Side chains at the interface of a minibinder

Our target is a DUF4177 domain-containing protein from Prevotellaceae.

Target sequence: MWGIYYKVNGKGQYKNYMDGTYTEMKKASDELIARATAKGFKMIRRAQGTGGVNLTYSDGKTRVEIVYVENERDREWLAFFDKCQAEREAKAA

Starting minibinder: SKSFSPEKFKKLLSDFKFRGILYADRLGLDLFDEINEMFDLGIDLVDEGKTDEEVLKEMKKYAKSKGDKDLVTYYEWFLKYYKIQLAKQ

The two are predicted to dock like this:
């Protein structure tokens, strides 16, 4: 399961654009990039690795940060992060 | 000392980077650039032939150099995850 998430101008939290198989995600990504390119957006940052890609597009005025991630909602990952966050919150109290 | 192959260590770094960016964001932590930089440093050092221990040391140094306790905490979360995964290998 892959997800596409985005944030505009660093405001708020990442919003879910779609979830799907790798093929569905790739098709949605290609269409999104084509539309952005037609509007004059250019890629200004790319970080790629196993299970994810981070992109930043800009037209000079608007910056869009896009995160592609595999299995972001995996229960083992969420449990690990939730445990770490609970420990962090306990220390802050 | 026990360690990962370069390929497995890079997978660990990459997985933790991408998933952690979204998790940190949900907590209201503005760490996108810092997480990318710290983990990309780690991945680059693996490609340079550094050991797991050398990579972790440099990532810790990076996190501390930023003066951001949340970034240092995020590094510590990765170190914990690394140790858990290493024990399973």
């Amino acid at each position: 399961m892959w997800g596409i998430y985005y944030k505009v101008n660093g405001k708020g939290q990442y919003k879910n654009y779609m979830d799907g198989t790798y093929t569905e995600m790739k098709k949605a990504s290609d269409e999104l990039i084509a539309r952005a390119t037609a509007k004059g957006f250019k890629m200004i940052r790319r970080a790629q690795g196993t299970g994810g890609v981070n992109l930043t597009y800009s037209d000079g005025k608007t910056r869009v940060e896009i995160v592609y991630v595999e299995n972001e909602r995996d229960r083992e990952w969420l449990a690990f992060f939730d445990k770490c966050q609970a420990e962090r919150e306990a220390k802050a109290a | 000392s026990k360690s990962f192959s370069p390929e497995k260590f890079k997978k660990l770094l990459s997985d933790f980077k991408f998933r952690g960016i979204l998790y940190a964001d949900r907590l209201g932590l503005d760490l996108f650039d810092e997480i990318n930089e710290m983990f990309d440093l780690g991945i680059d050092l693996v490609d340079e032939g550094k050991t797991d221990e050398e990579v972790l040391k440099e990532m810790k140094k990076y996190a501390k150099s930023k003066g951001d306790k949340d970034l240092v905490t995020y590094y510590e979360w990765f170190l914990k995850y690394y140790k858990i995964q290493l024990a399973k290998q």

Everything we say about binding rests on evaluating predicted interfaces, so structures and outcomes alike are computed, not measured.

We begin with F16V, in the binder's first helix, where Phe16 rests against the target's Trp77, Phe80 and Phe81. Predicted binding is much weaker. The variant cannot be placed reliably on the target, but valine is probably too short to fill this aromatic patch. The starting design remains the parent, the best design so far.

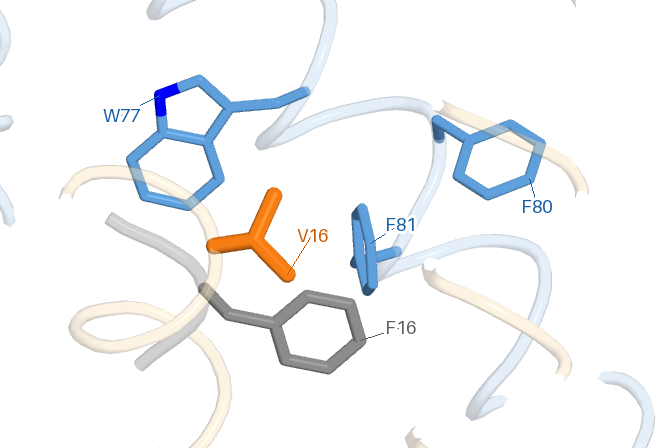
F16V with the old side chain in gray, the new one in orange, and target Trp77, Phe80 and Phe81 in blue. Dashes in these pictures mark polar contacts in a single prediction; the text counts only contacts that most of the models share.

In the fourth helix, T73V replaces a threonine that only grazes target Arg88. This variant is predicted to bind more tightly and becomes the parent. Valine settles against Arg88, and binder Phe32 and Lys80 gain contacts with target Arg45 and Cys84, respectively. A methyl may suit arginine's hydrocarbon stem better than a hydroxyl does.

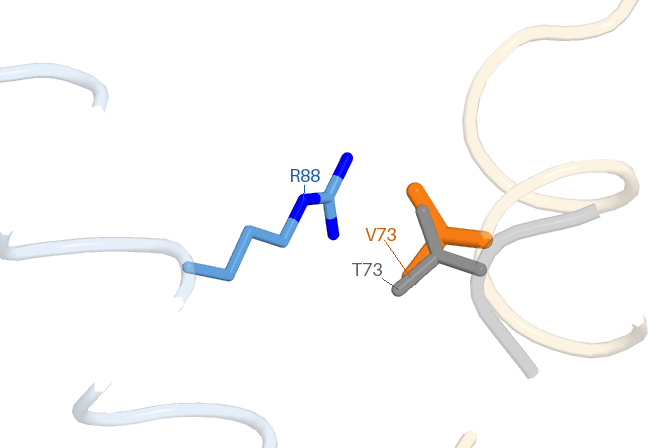
T73V beside target Arg88.

W77S changes the binder's own Trp77, which lies across target Phe81, Cys84 and Gln85. Predicted binding is much weaker, so tryptophan stays. Serine hydrogen-bonds to target Arg88, while salt bridges to target Arg45 and Arg88 disappear. Presumably one small polar group cannot replace a broad ring.

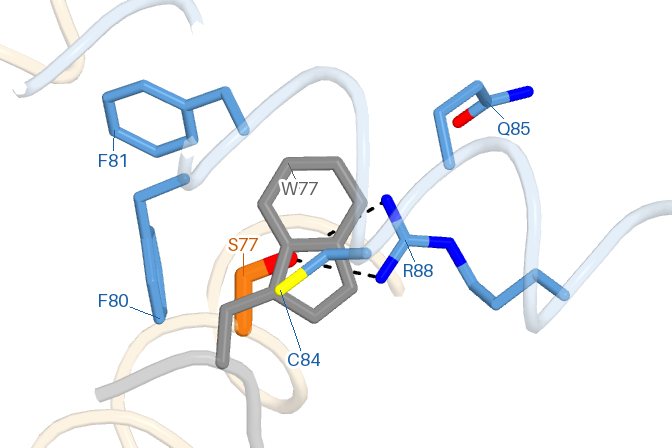
W77S with target Phe80, Phe81, Cys84, Gln85 and Arg88.

With F16Q we return to the phenylalanine facing target Trp77, Phe80 and Phe81. The variant is predicted to bind much more weakly and is dropped. Its placement is too uncertain to read contacts from, though a polar amide seems a poor partner for these rings.

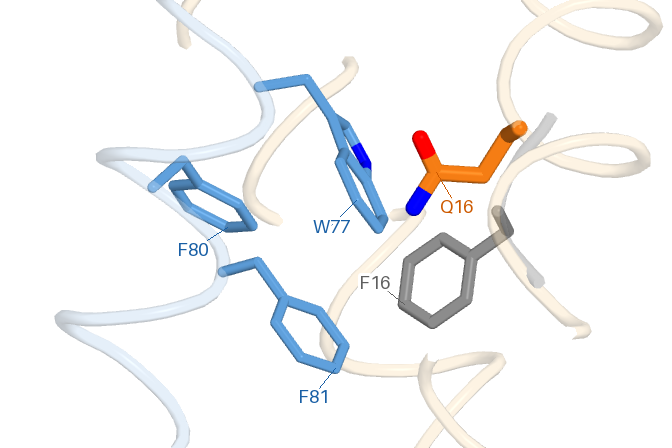
F16Q with target Trp77, Phe80 and Phe81.

Next, L22I alters a first-helix leucine touching target Tyr14 and Val67. Predicted binding is far weaker, and we keep the parent. Isoleucine holds Val67 but loses Tyr14, perhaps because branching nearer the backbone limits its reach.

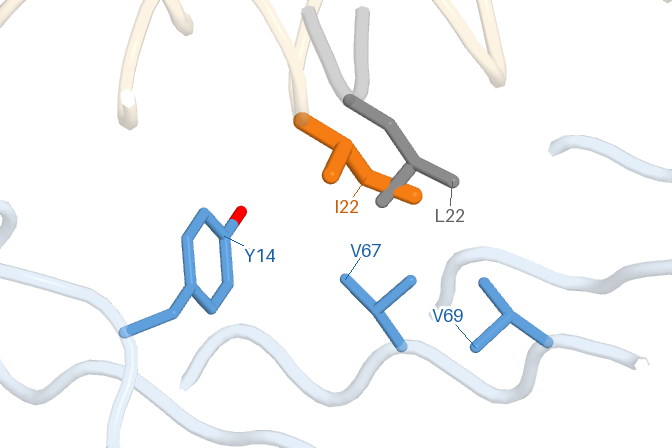
L22I with target Tyr14, Val67 and Val69.

One turn away, R19Y replaces an arginine lying against target Trp77 and Phe81. Predicted binding is much stronger, and we carry tyrosine forward. It hydrogen-bonds to the backbone of target Thr50 and Gly51 and contacts Arg73, Asp74 and Trp77, while binder Arg26 gains a salt bridge to Asp74. The likely advantage is a ring that fits against the target's helix while its hydroxyl reaches a neighboring loop.

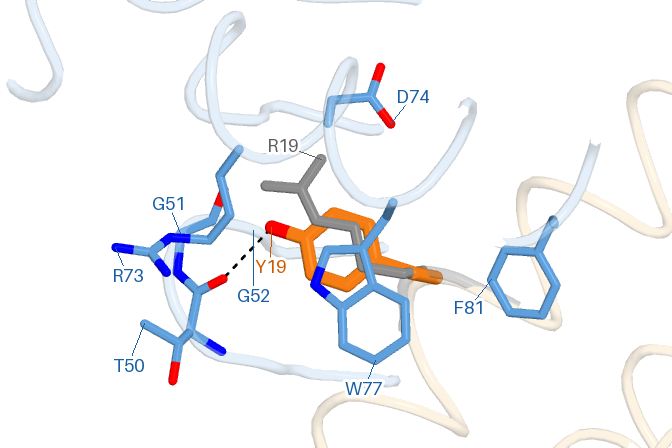
R19Y with target Thr50, Gly51, Arg73, Asp74, Trp77 and Phe81.

R26M now changes that binder arginine paired with target Asp74. The variant is predicted to bind far more weakly, so arginine stays. Methionine touches target Leu78 instead, which apparently cannot make up for leaving the aspartate without its positive partner.

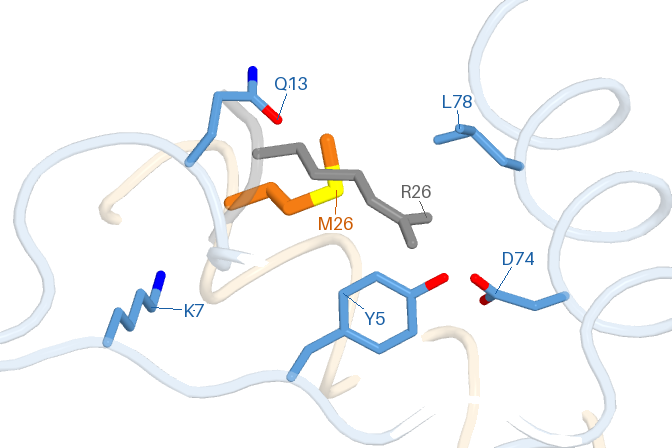
R26M with target residues including Asp74 and Leu78.

Y19K puts lysine in place of the tyrosine linking target Thr50 and Gly51 with Arg73, Asp74 and Trp77. Predicted binding is much weaker, and the parent stands. Lysine touches target Trp77 and Phe81 and pairs with Asp74, but binder Arg26 loses that pairing. The variant seems to surrender its hydrogen bonds to the loop merely to exchange one salt bridge for another.

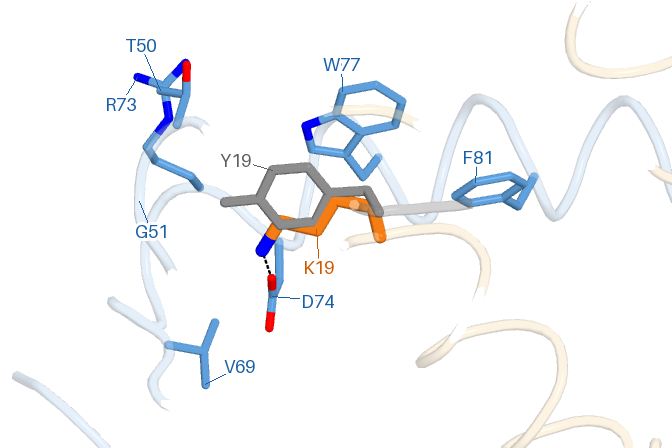
Y19K with target Thr50, Gly51, Asp74, Trp77 and Phe81.

Now take L22K, at a leucine that in this parent contacts target Val67. Predicted binding is stronger, making this our new parent. Lysine runs along target Tyr5 and Tyr14 and takes over the Asp74 salt bridge from binder Arg26. Its long chain probably helps by supplying both packing and charge from one position.

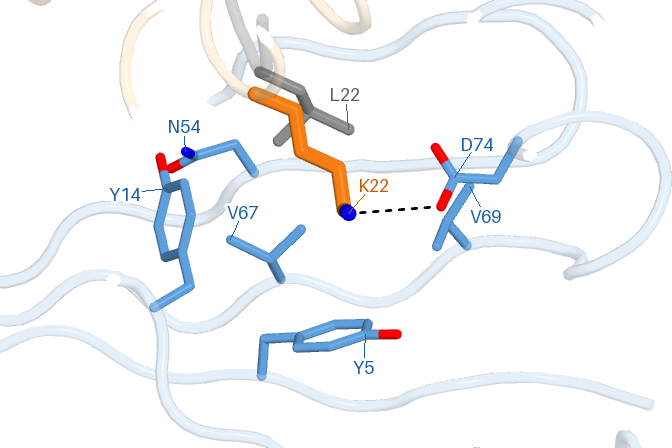
L22K with target Tyr5, Tyr14, Val67 and Asp74.

In the loop after the first helix, G28N replaces a glycine that just brushes target Gln13. This variant is predicted to bind much more weakly and is set aside. Asparagine hardly reaches target Gln85, and binder Tyr23 shifts its hydrogen bond from target Asp82 to Asp74. The loop may need a backbone shape that glycine adopts more easily.

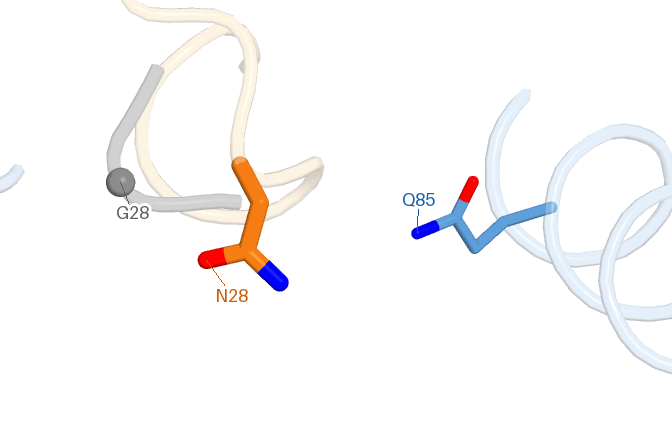
G28N near target Gln85, with the old binder laid onto the new pose.

We try Y19K with Lys22 now present. Here the tyrosine hydrogen-bonds to the backbone of target Thr50 and contacts Val69, Arg73, Asp74 and Trp77. Predicted binding is far weaker, so tyrosine remains. Lys19 touches Trp77 and pairs with Asp74, while binder Lys22 loses its packing against that aspartate. Again, charge seems no substitute for the ring and hydroxyl.

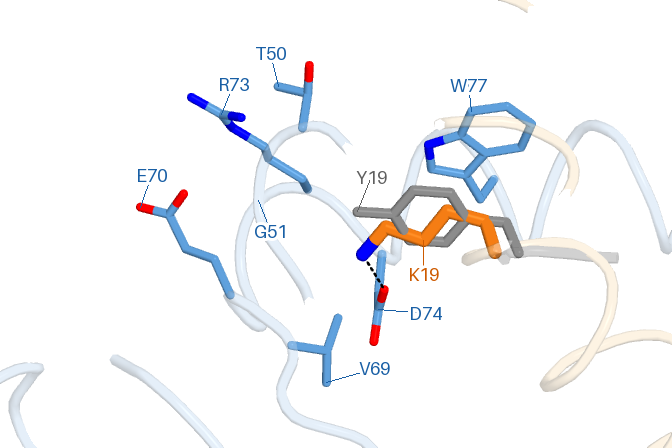
Y19K with target Thr50, Val69, Arg73, Asp74 and Trp77.

S14F changes a first-helix serine in glancing contact with target Gln48 and Gly49. The variant is predicted to bind much more weakly, and we keep serine. Phenylalanine skims the same residues, so the contacts do not explain the loss.

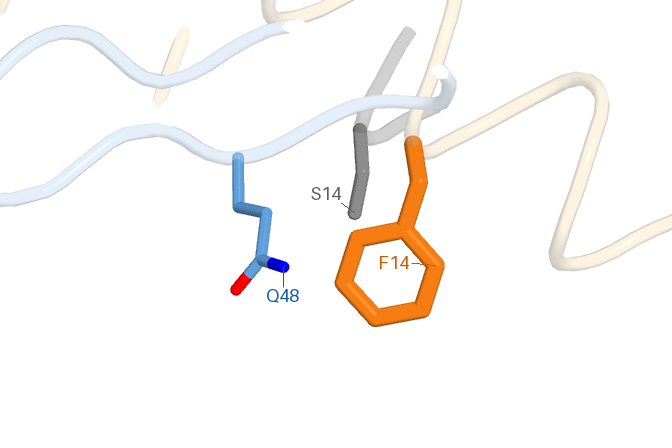
S14F beside target Gln48.

Back in the fourth helix, Y81I replaces a tyrosine resting on target Trp77 and Phe80. Predicted binding is weaker, and the parent stays. Isoleucine keeps both partners, but among other shifts, binder Phe16 loses target Phe80 and binder Lys22 no longer lies against target Asp74. The different shape may unsettle the surrounding fit.

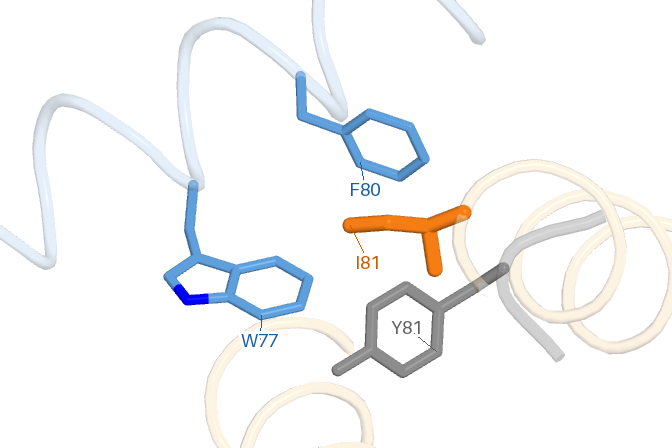
Y81I with target Trp77 and Phe80.

In the second helix, D40E lengthens an aspartate that forms a salt bridge with target Arg45. Predicted binding is about the same, and the replacement is not adopted. Glutamate finds no lasting partner on the target, suggesting that this bridge contributes little.

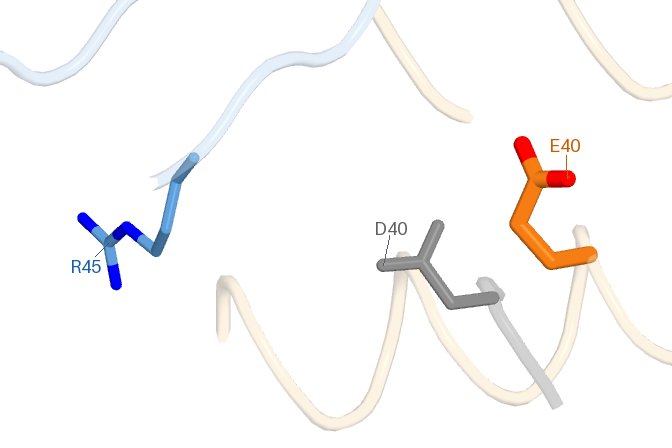
D40E beside target Arg45.

D70Q neutralizes a fourth-helix aspartate paired with target Arg88. Predicted binding is essentially unchanged, and we keep the parent. Glutamine hydrogen-bonds to the same arginine, so a neutral polar partner appears sufficient.

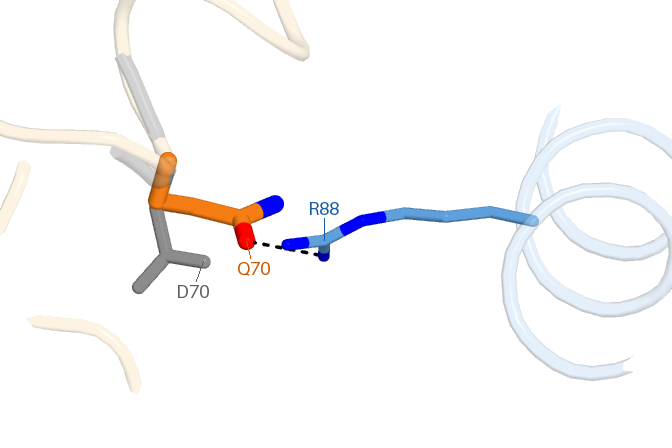
D70Q beside target Arg88.

Y23N replaces a first-helix tyrosine that lies along target Leu78, Phe81, Asp82 and Gln85 and hydrogen-bonds to Asp82. The variant is predicted to bind more weakly and is not kept. Asparagine retains Leu78 and hydrogen-bonds to target Asp74, while binder Arg26 and Leu27 pick up Asp82 and Phe81, respectively. These neighbors probably compensate only partly for the missing ring.

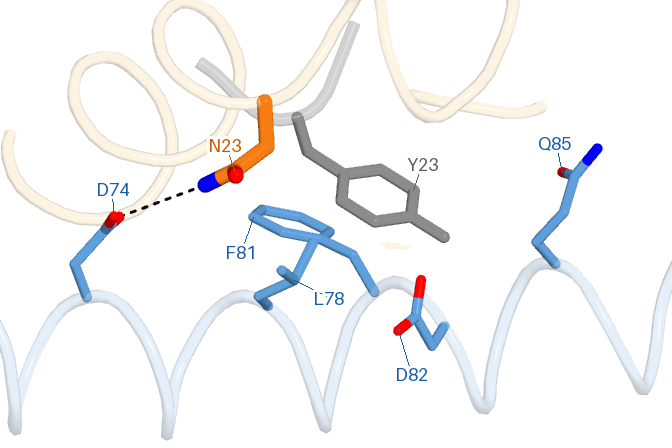
Y23N with target Asp74, Leu78, Phe81, Asp82 and Gln85.

The best design therefore carries T73V, R19Y and L22K. It is predicted to bind much more tightly than the starting design, with a confidently modelled interface.

Final sequence: SKSFSPEKFKKLLSDFKFYGIKYADRLGLDLFDEINEMFDLGIDLVDEGKTDEEVLKEMKKYAKSKGDKDLVVYYEWFLKYYKIQLAKQ

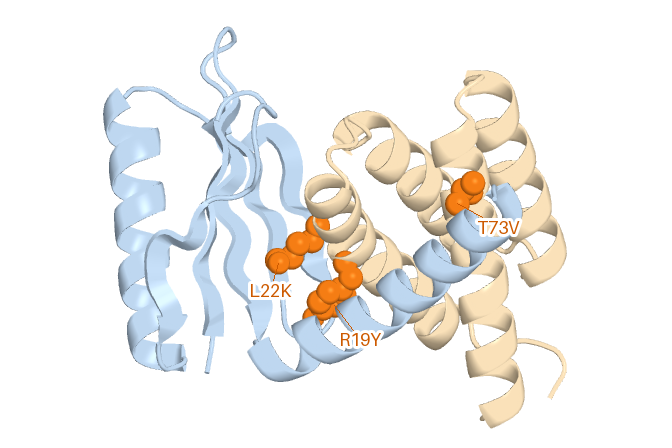
The final complex, with the target pale blue, the binder pale orange, and side chains that differ from the start as orange spheres.

So what does this target want from a binder? The predictions favor large aromatic side chains against the target helix bearing Trp77, Phe80 and Phe81, supplied here by the binder's Phe16, Tyr23, Trp77 and Tyr81. At binder position 19 they favor tyrosine, which both meets that helix and hydrogen-bonds to the target's Thr50 loop. They also favor a positive partner for target Asp74, best provided by binder Lys22 lying along target Tyr5 and Tyr14, and a small nonpolar residue at binder position 73 against target Arg88.

The salt bridges from binder positions 40 and 70 each appear dispensable. What the predictions argue against is trading the binder's interface rings for smaller or charged side chains, putting isoleucine at position 22 or phenylalanine at 14, and replacing the loop's Gly28 with asparagine.